Editing a minibinder against a halobacterial HNH endonuclease

The target is an HNH endonuclease from Halobacteria: MGSWNAAKEAAGLETYYAGEFGGSDIEPKPDDVDIPEDTDWESLSGNQRWYYKNRQREIDRKEDRRARLRYWLHTYKGEECACERCGEDRPATLDFHHTGEKTMGISRMVVRGFSRDSILAEIAECEVLCANCHREEHYVVPDEPPSQG

The starting minibinder is: SNFNEEDVFLILQAIFEFLDENDDDFEDMPIVEFLEKFAEFMIKEKGYSKKDADEIFKILKKIAKKNNMDAMMLIDAFYDFDEFFELIQEAQ

Backbone model:
Amino acid sequence: MGSWNAAKEAAGLETYYAGEFGGSDIEPKPDDVDIPEDTDWESLSGNQRWYYKNRQREIDRKEDRRARLRYWLHTYKGEECACERCGEDRPATLDFHHTGEKTMGISRMVVRGFSRDSILAEIAECEVLCANCHREEHYVVPDEPPSQG
Amino acid sequence: SNFNEEDVFLILQAIFEFLDENDDDFEDMPIVEFLEKFAEFMIKEKGYSKKDADEIFKILKKIAKKNNMDAMMLIDAFYDFDEFFELIQEAQ
């Protein structure tokens, strides 16, 4: 058997989501909704139209959250951070460098949309360095060559 | 037990409602906990039978395990119907 009795369980769902009774009442495709190429909006089922209308809203919500998180981190850097070695405090120059075990890089946590509390907890495991001090931390002075004639 | 396209759209519908009602709760959540909460939502809020919710749980868990996905990676797949449909077909 098909593993799922969609008609039985979906009767309640179709009532909520199929939504377009009366045949001639298909709403025009909203301008901000994308559907696959070669797909005719009016040929889609009500469930399919619901998905595409809500897909973009879900994507937009995620992108808005990510943007707010990026701005929050920028503000946090400007208000709470300075290079621990030289005092440089311009947010654009500052990075977070783990001093011990690393769970995930701060920039990656922001891109993936981690909570602010999780990011702050991870920042607490970091040293704040500007780009110059960070580069200097890893610089290895070359050996002086042997004297030759 | 193969899910057809309309079945997958109904699953995605339930998923989007789950995400909307539980905004911000999933960002750091382990994959099994995410799937357990979704299965509970399907039963309690959407009227799915336990049998159907368990079947959907198992398929999503198999997808996540086979593709080494965390919860956020799995959620991203929900936004691409063709990709998600293919993942379900491969996991059946």

All structures and outcomes here are computed predictions, untested by experiment.

Does glutamine in place of both Glu27 and Met72 of the binder give stronger binding than the template, meaning the best design so far? No; predicted binding is about the same. Loop residue 27 trades its salt bridge with target Arg65 for a hydrogen bond and leaves target Gly113 and Phe114. Gln72 gains hydrogen bonds to target Arg112, perhaps compensating. Only improvements replace the template, so neither edit is kept.

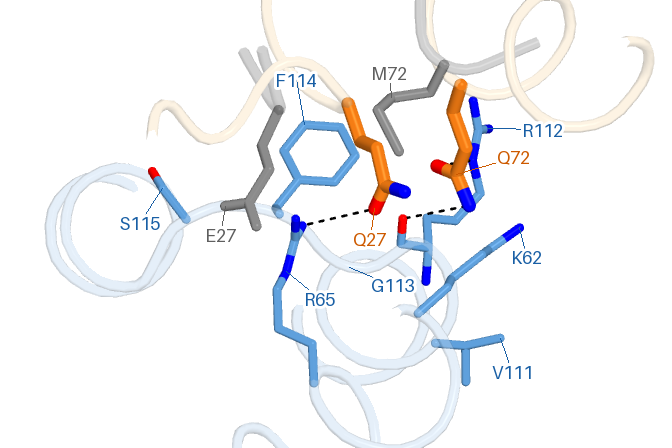
Glutamine at binder positions 27 and 72 near target Arg65 and Arg112, with old side chains gray, new ones orange and target residues blue. Here and below, any dashes link polar atoms that lie close in one sampled model; only those that persist from model to model count as bonds in the text.

Do serine in place of Leu10 and valine in place of Glu17 reduce affinity? No, modelled affinity seems steady. The pose shifts, and in helix 1 position 10 exchanges packing against target Trp4 for a hydrogen bond to target Asn47, while Val17 meets target Trp50.

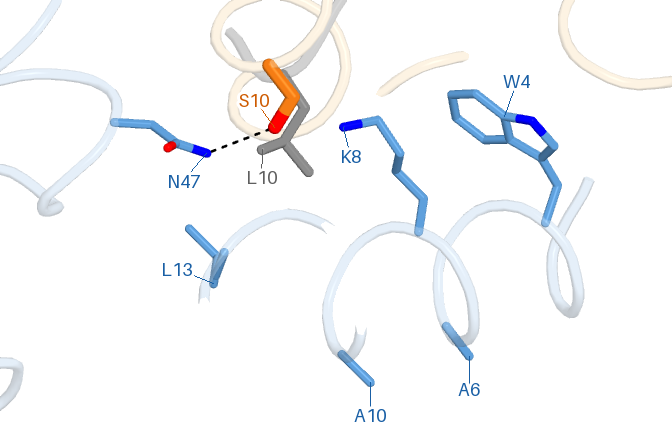
Serine in place of Leu10, with target Trp4 and Asn47.

Are aspartate in place of Glu17 and leucine in place of Glu55 tolerated without loss of affinity? Yes, with predicted affinity essentially unchanged. Neither position does more than graze the target before or after, which may explain the tolerance.

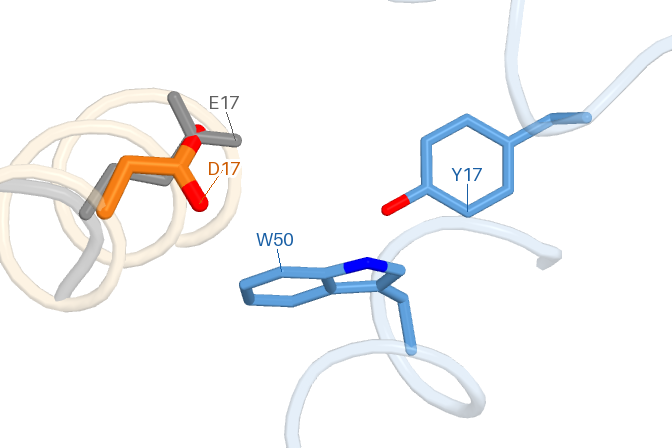
Aspartate in place of Glu17, with target Tyr17 and Trp50.

Do glutamate in place of Asp24 and arginine in place of Lys46 bring about stronger binding? No; computed binding roughly matches the template's. Position 24 loses its salt bridge with target Arg65 and position 46 its packing against target Leu13, suggesting that neither contact is essential.

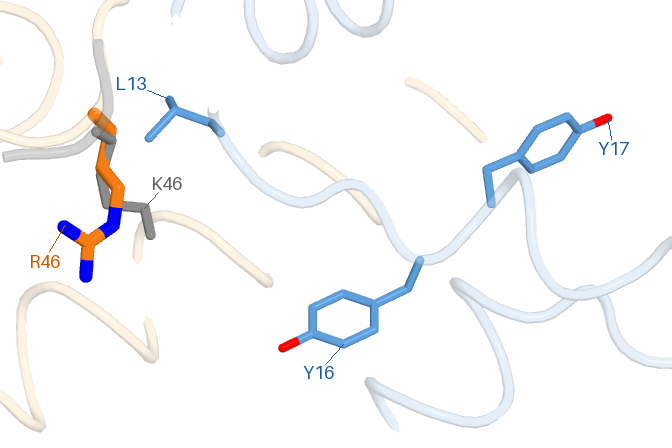
Arginine in place of Lys46, with target Leu13, Tyr16 and Tyr17.

Do serine in place of Phe9 and phenylalanine in place of Glu17 reduce affinity? Yes, predicted affinity decreases. Phe9 lies against target Gln48 and Tyr51, a surface that a small polar serine probably cannot cover. The design yields no reliable pose, however, and the edit at 17 could share the blame.

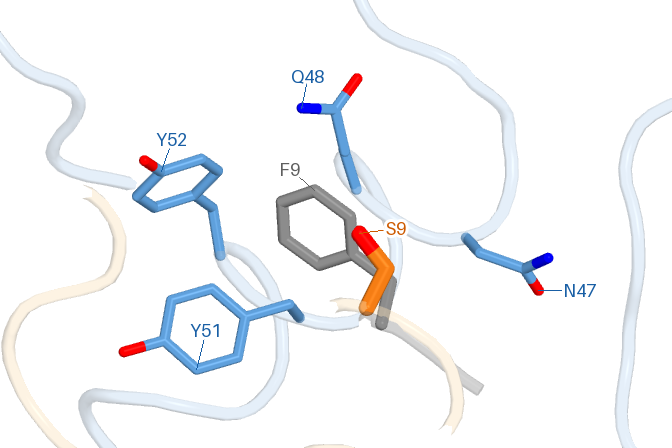
Serine in place of Phe9, with target Gln48 and Tyr51.

Is arginine in place of Glu6 tolerated without loss of affinity? No, much of the predicted affinity is lost. Glu6, in helix 1, hydrogen-bonds to target Ser45 and Asn47. A long, positive side chain may suit this site poorly, though the new pose is too uncertain to show how.

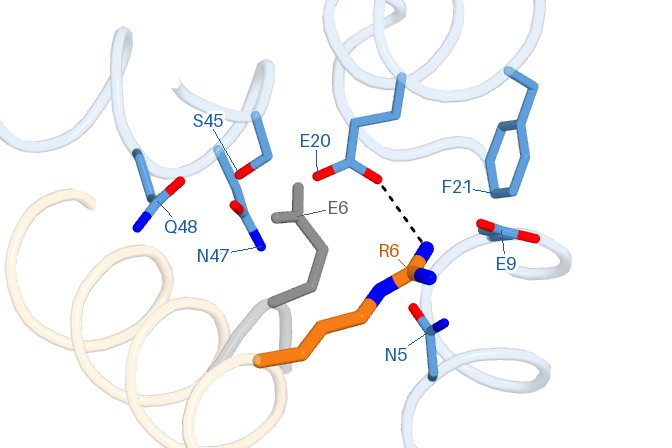
Arginine in place of Glu6, with target Ser45 and Asn47.

Do methionine in place of Phe3, serine in place of Phe9 and glycine in place of Asp80 strengthen binding? No, modelled binding weakens greatly, with no dependable pose. The design removes the rings that rest on target Trp4 and Tyr51 from positions 3 and 9, and glycine may loosen its loop. Serine at 9 is again a suspect, but is not tested alone.

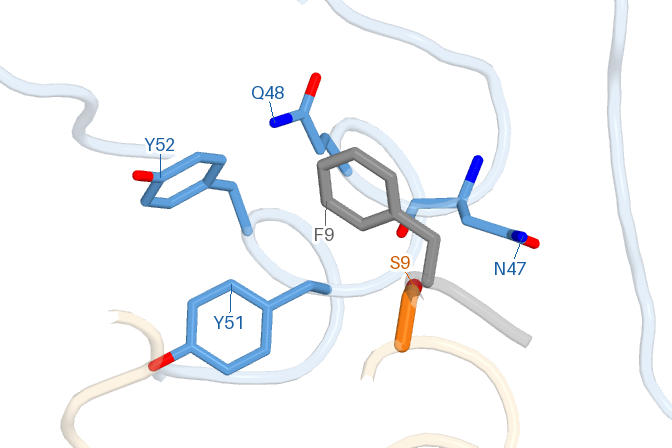
Serine in place of Phe9, with target Asn47, Gln48, Tyr51 and Tyr52.

Do methionine in place of Phe3, arginine in place of Gly47 and glutamate in place of Asp52 reduce affinity? No, computed affinity seems steady. Met3 and Glu52 still lean on target Trp4, and Arg47 adds a backbone hydrogen bond with target Lys8. Methionine at 3 alone is therefore unlikely to explain the previous loss.

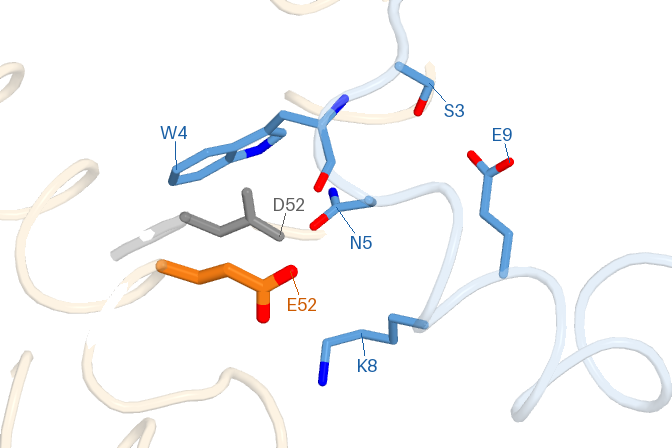
Glutamate in place of Asp52, with target Trp4 and Lys8.

Is glutamate in place of Asp70 tolerated without loss of affinity? Yes, and predicted affinity even improves, making this design the template. The loop residue gives up a salt bridge with target Arg112 to lie against target Phe114 and hydrogen-bond to target Ser115 and Ser118. The extra methylene plausibly lets the carboxylate reach these donors at the start of a target helix. The pose also shifts, and binder Glu27 switches from target Arg65 to target Arg68 and Arg116.

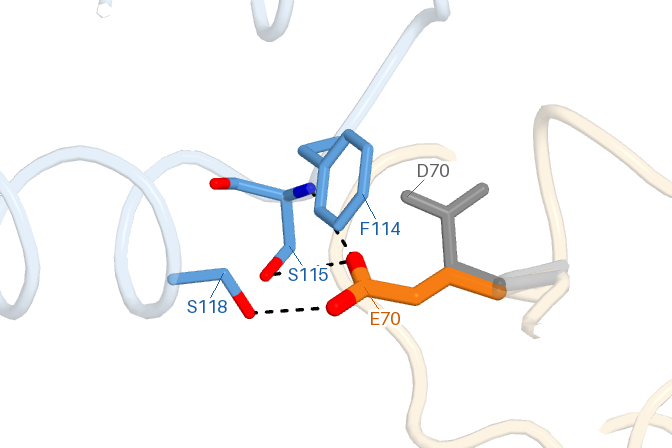
Glutamate in place of Asp70, with target Phe114, Ser115 and Ser118 and the old binder laid onto the new pose.

Does valine in place of Asp76 bring about stronger binding? No, predicted binding weakens sharply, and the binder cannot be placed reliably. Asp76, in helix 4, rests against target Lys62 and forms salt bridges with target Arg65 and Arg66. Valine offers this basic patch no countercharge, the likely cause.

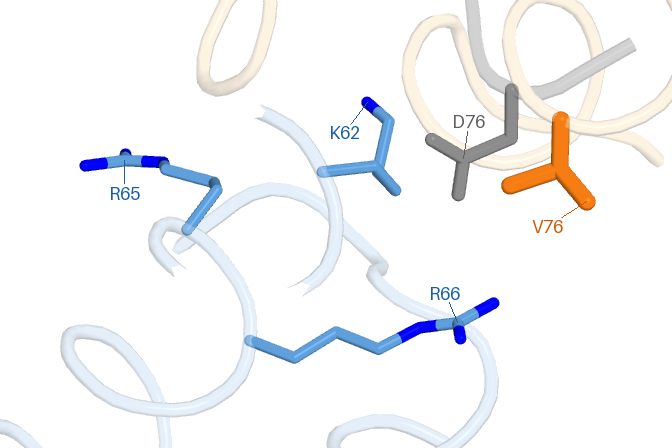
Valine in place of Asp76, with target Lys62, Arg65 and Arg66.

Does tyrosine in place of Gln13 reduce affinity? Yes, modelled affinity falls steeply. Tyrosine keeps the contact with target Trp50 and adds target Tyr16, but binder Glu6 loses its hydrogen bonds to target Ser45 and Asn47, and binder Phe16 leaves target Glu58. The bulky ring may disturb how helix 1 sits.

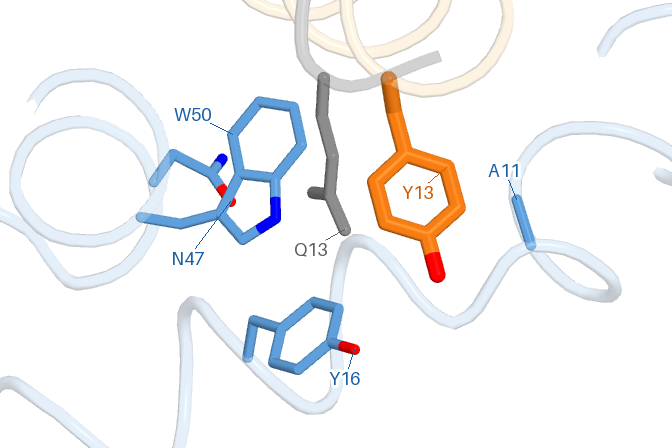
Tyrosine in place of Gln13, with target Tyr16 and Trp50.

Are glycine in place of Leu10, leucine in place of Ile31 and asparagine in place of Met72 tolerated? Yes, with expected affinity about unchanged. Position 10 only brushes target Asn47 either way, and 31 stays off the interface. Asn72 replaces packing against target Arg65 and Gly113 with hydrogen bonds, apparently an even trade.

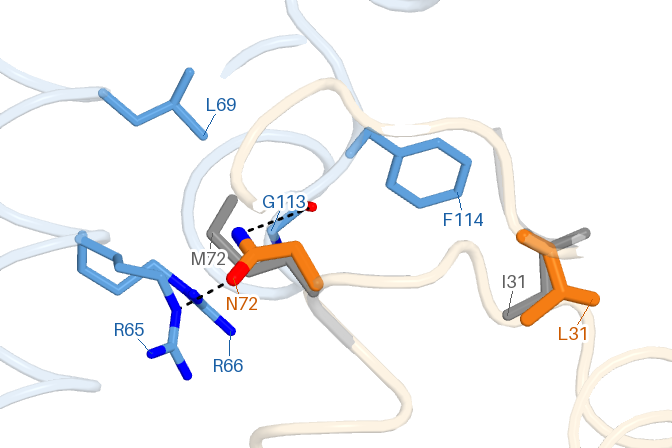
Asparagine in place of Met72 and leucine in place of Ile31, with target Arg65 and Gly113.

Do aspartate in place of Glu6 and leucine in place of Phe84 strengthen binding? No; predicted binding is close to the template's. Position 84 makes no lasting contact, and the shorter Asp6 loses the hydrogen bonds to target Ser45 and Asn47. Those bonds thus seem dispensable, pointing to charge or bulk as the trouble with arginine there.

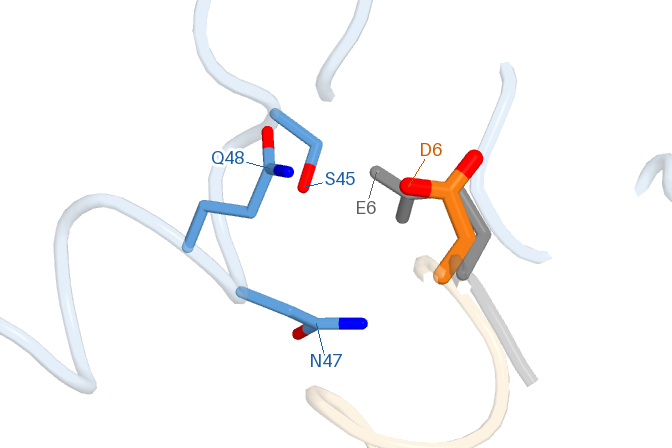
Aspartate in place of Glu6, with target Ser45, Asn47 and Gln48.

Do aspartate in place of Glu6 and valine in place of Tyr79 reduce affinity? No, computed affinity increases, and both edits enter the template. Val79, in helix 4, keeps a backbone hydrogen bond with target Tyr51 and packs against target Glu58 and Ile59, whereas tyrosine lies against target Ile59 and Lys62. Asp6 has no stable contact here and brings no gain in the previous design, so the compact valine is the likelier contributor, although it is not tested alone.

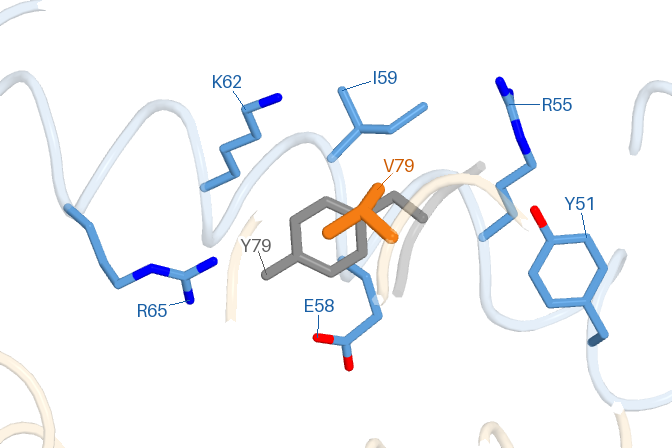
Valine in place of Tyr79, with target Tyr51, Glu58, Ile59 and Lys62.

Are glycine in place of Gln13, methionine in place of Glu17 and asparagine in place of Met72 tolerated? Yes, and modelled affinity even improves, so all three are kept. In a shifted pose, the Gly13 backbone hydrogen-bonds to target Trp50, while Met17 retains contact with that ring and adds target Ala18. Asn72 again hydrogen-bonds to target Arg65 and Gly113. Glycine may leave room where tyrosine crowds, but the edits' contributions cannot be separated.

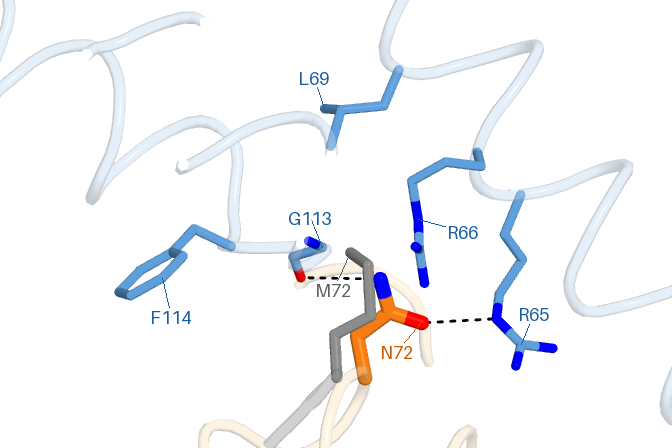
Asparagine in place of Met72, with target Arg65, Leu69 and Gly113.

Do alanine in place of Ile15 and glycine in place of Asp24 bring about stronger binding? Yes, stronger binding is predicted, and both edits are kept. Position 15 has no lasting target contact in either form. Asp24 only skims target Arg68, whereas Gly24 makes a backbone hydrogen bond with target Arg65, perhaps because the loop bends more freely. Contacts at the binder's N-terminus also rearrange, and neither edit can take sole credit.

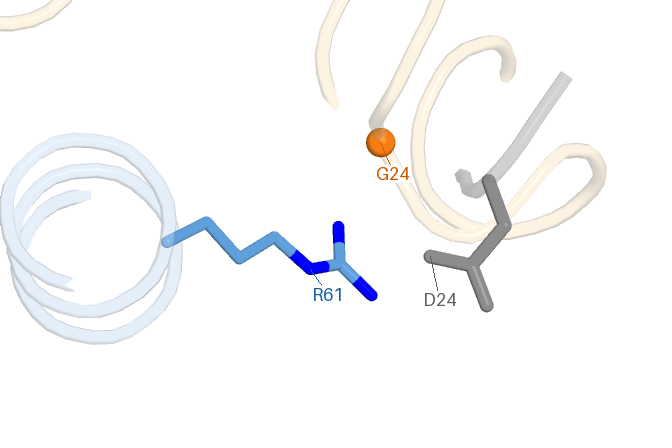
Glycine in place of Asp24, with target Arg61 and the old binder laid onto the new pose.

This design is the best overall, with predicted binding far better than at the start. It carries Asp6, Gly13, Ala15, Met17, Gly24, Glu70, Asn72 and Val79: SNFNEDDVFLILGAAFMFLDENDGDFEDMPIVEFLEKFAEFMIKEKGYSKKDADEIFKILKKIAKKNNMEANMLIDAFVDFDEFFELIQEAQ

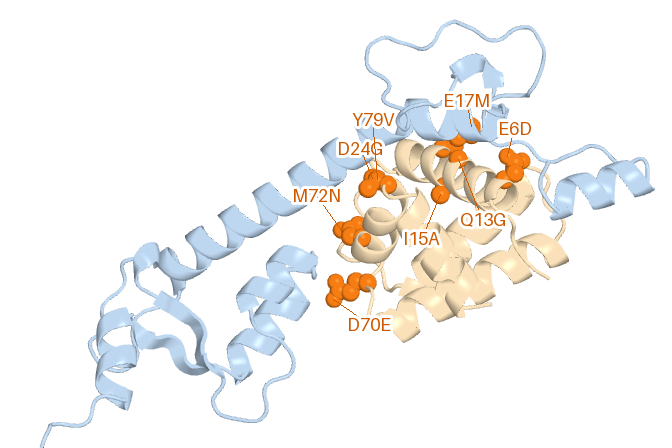
The whole final complex, with the target pale blue, the binder pale orange and side chains that differ from the start as orange spheres.

The predictions favor a binder whose helix 1 fits closely against the target's aromatic residues. Binder Phe9, Leu12 and Phe16 cover target Tyr51, binder Leu10 and Ile11 meet target Trp4, and a small residue at 13, together with methionine at 17, suits target Trp50. In helix 4, a compact valine at 79 fits beside target Ile59.

They also favor well-placed acidic side chains: aspartate at 76 facing target Arg65 and Arg66, glutamate at 70 reaching target Ser115 and Ser118, and either acid at 6. Binder positions 10, 17 and 72 appear to accept varied chemistry. The edits they disfavor are arginine at 6, a bulky ring at 13, a nonpolar replacement for Asp76 and, probably, loss of the aromatic ring at 9.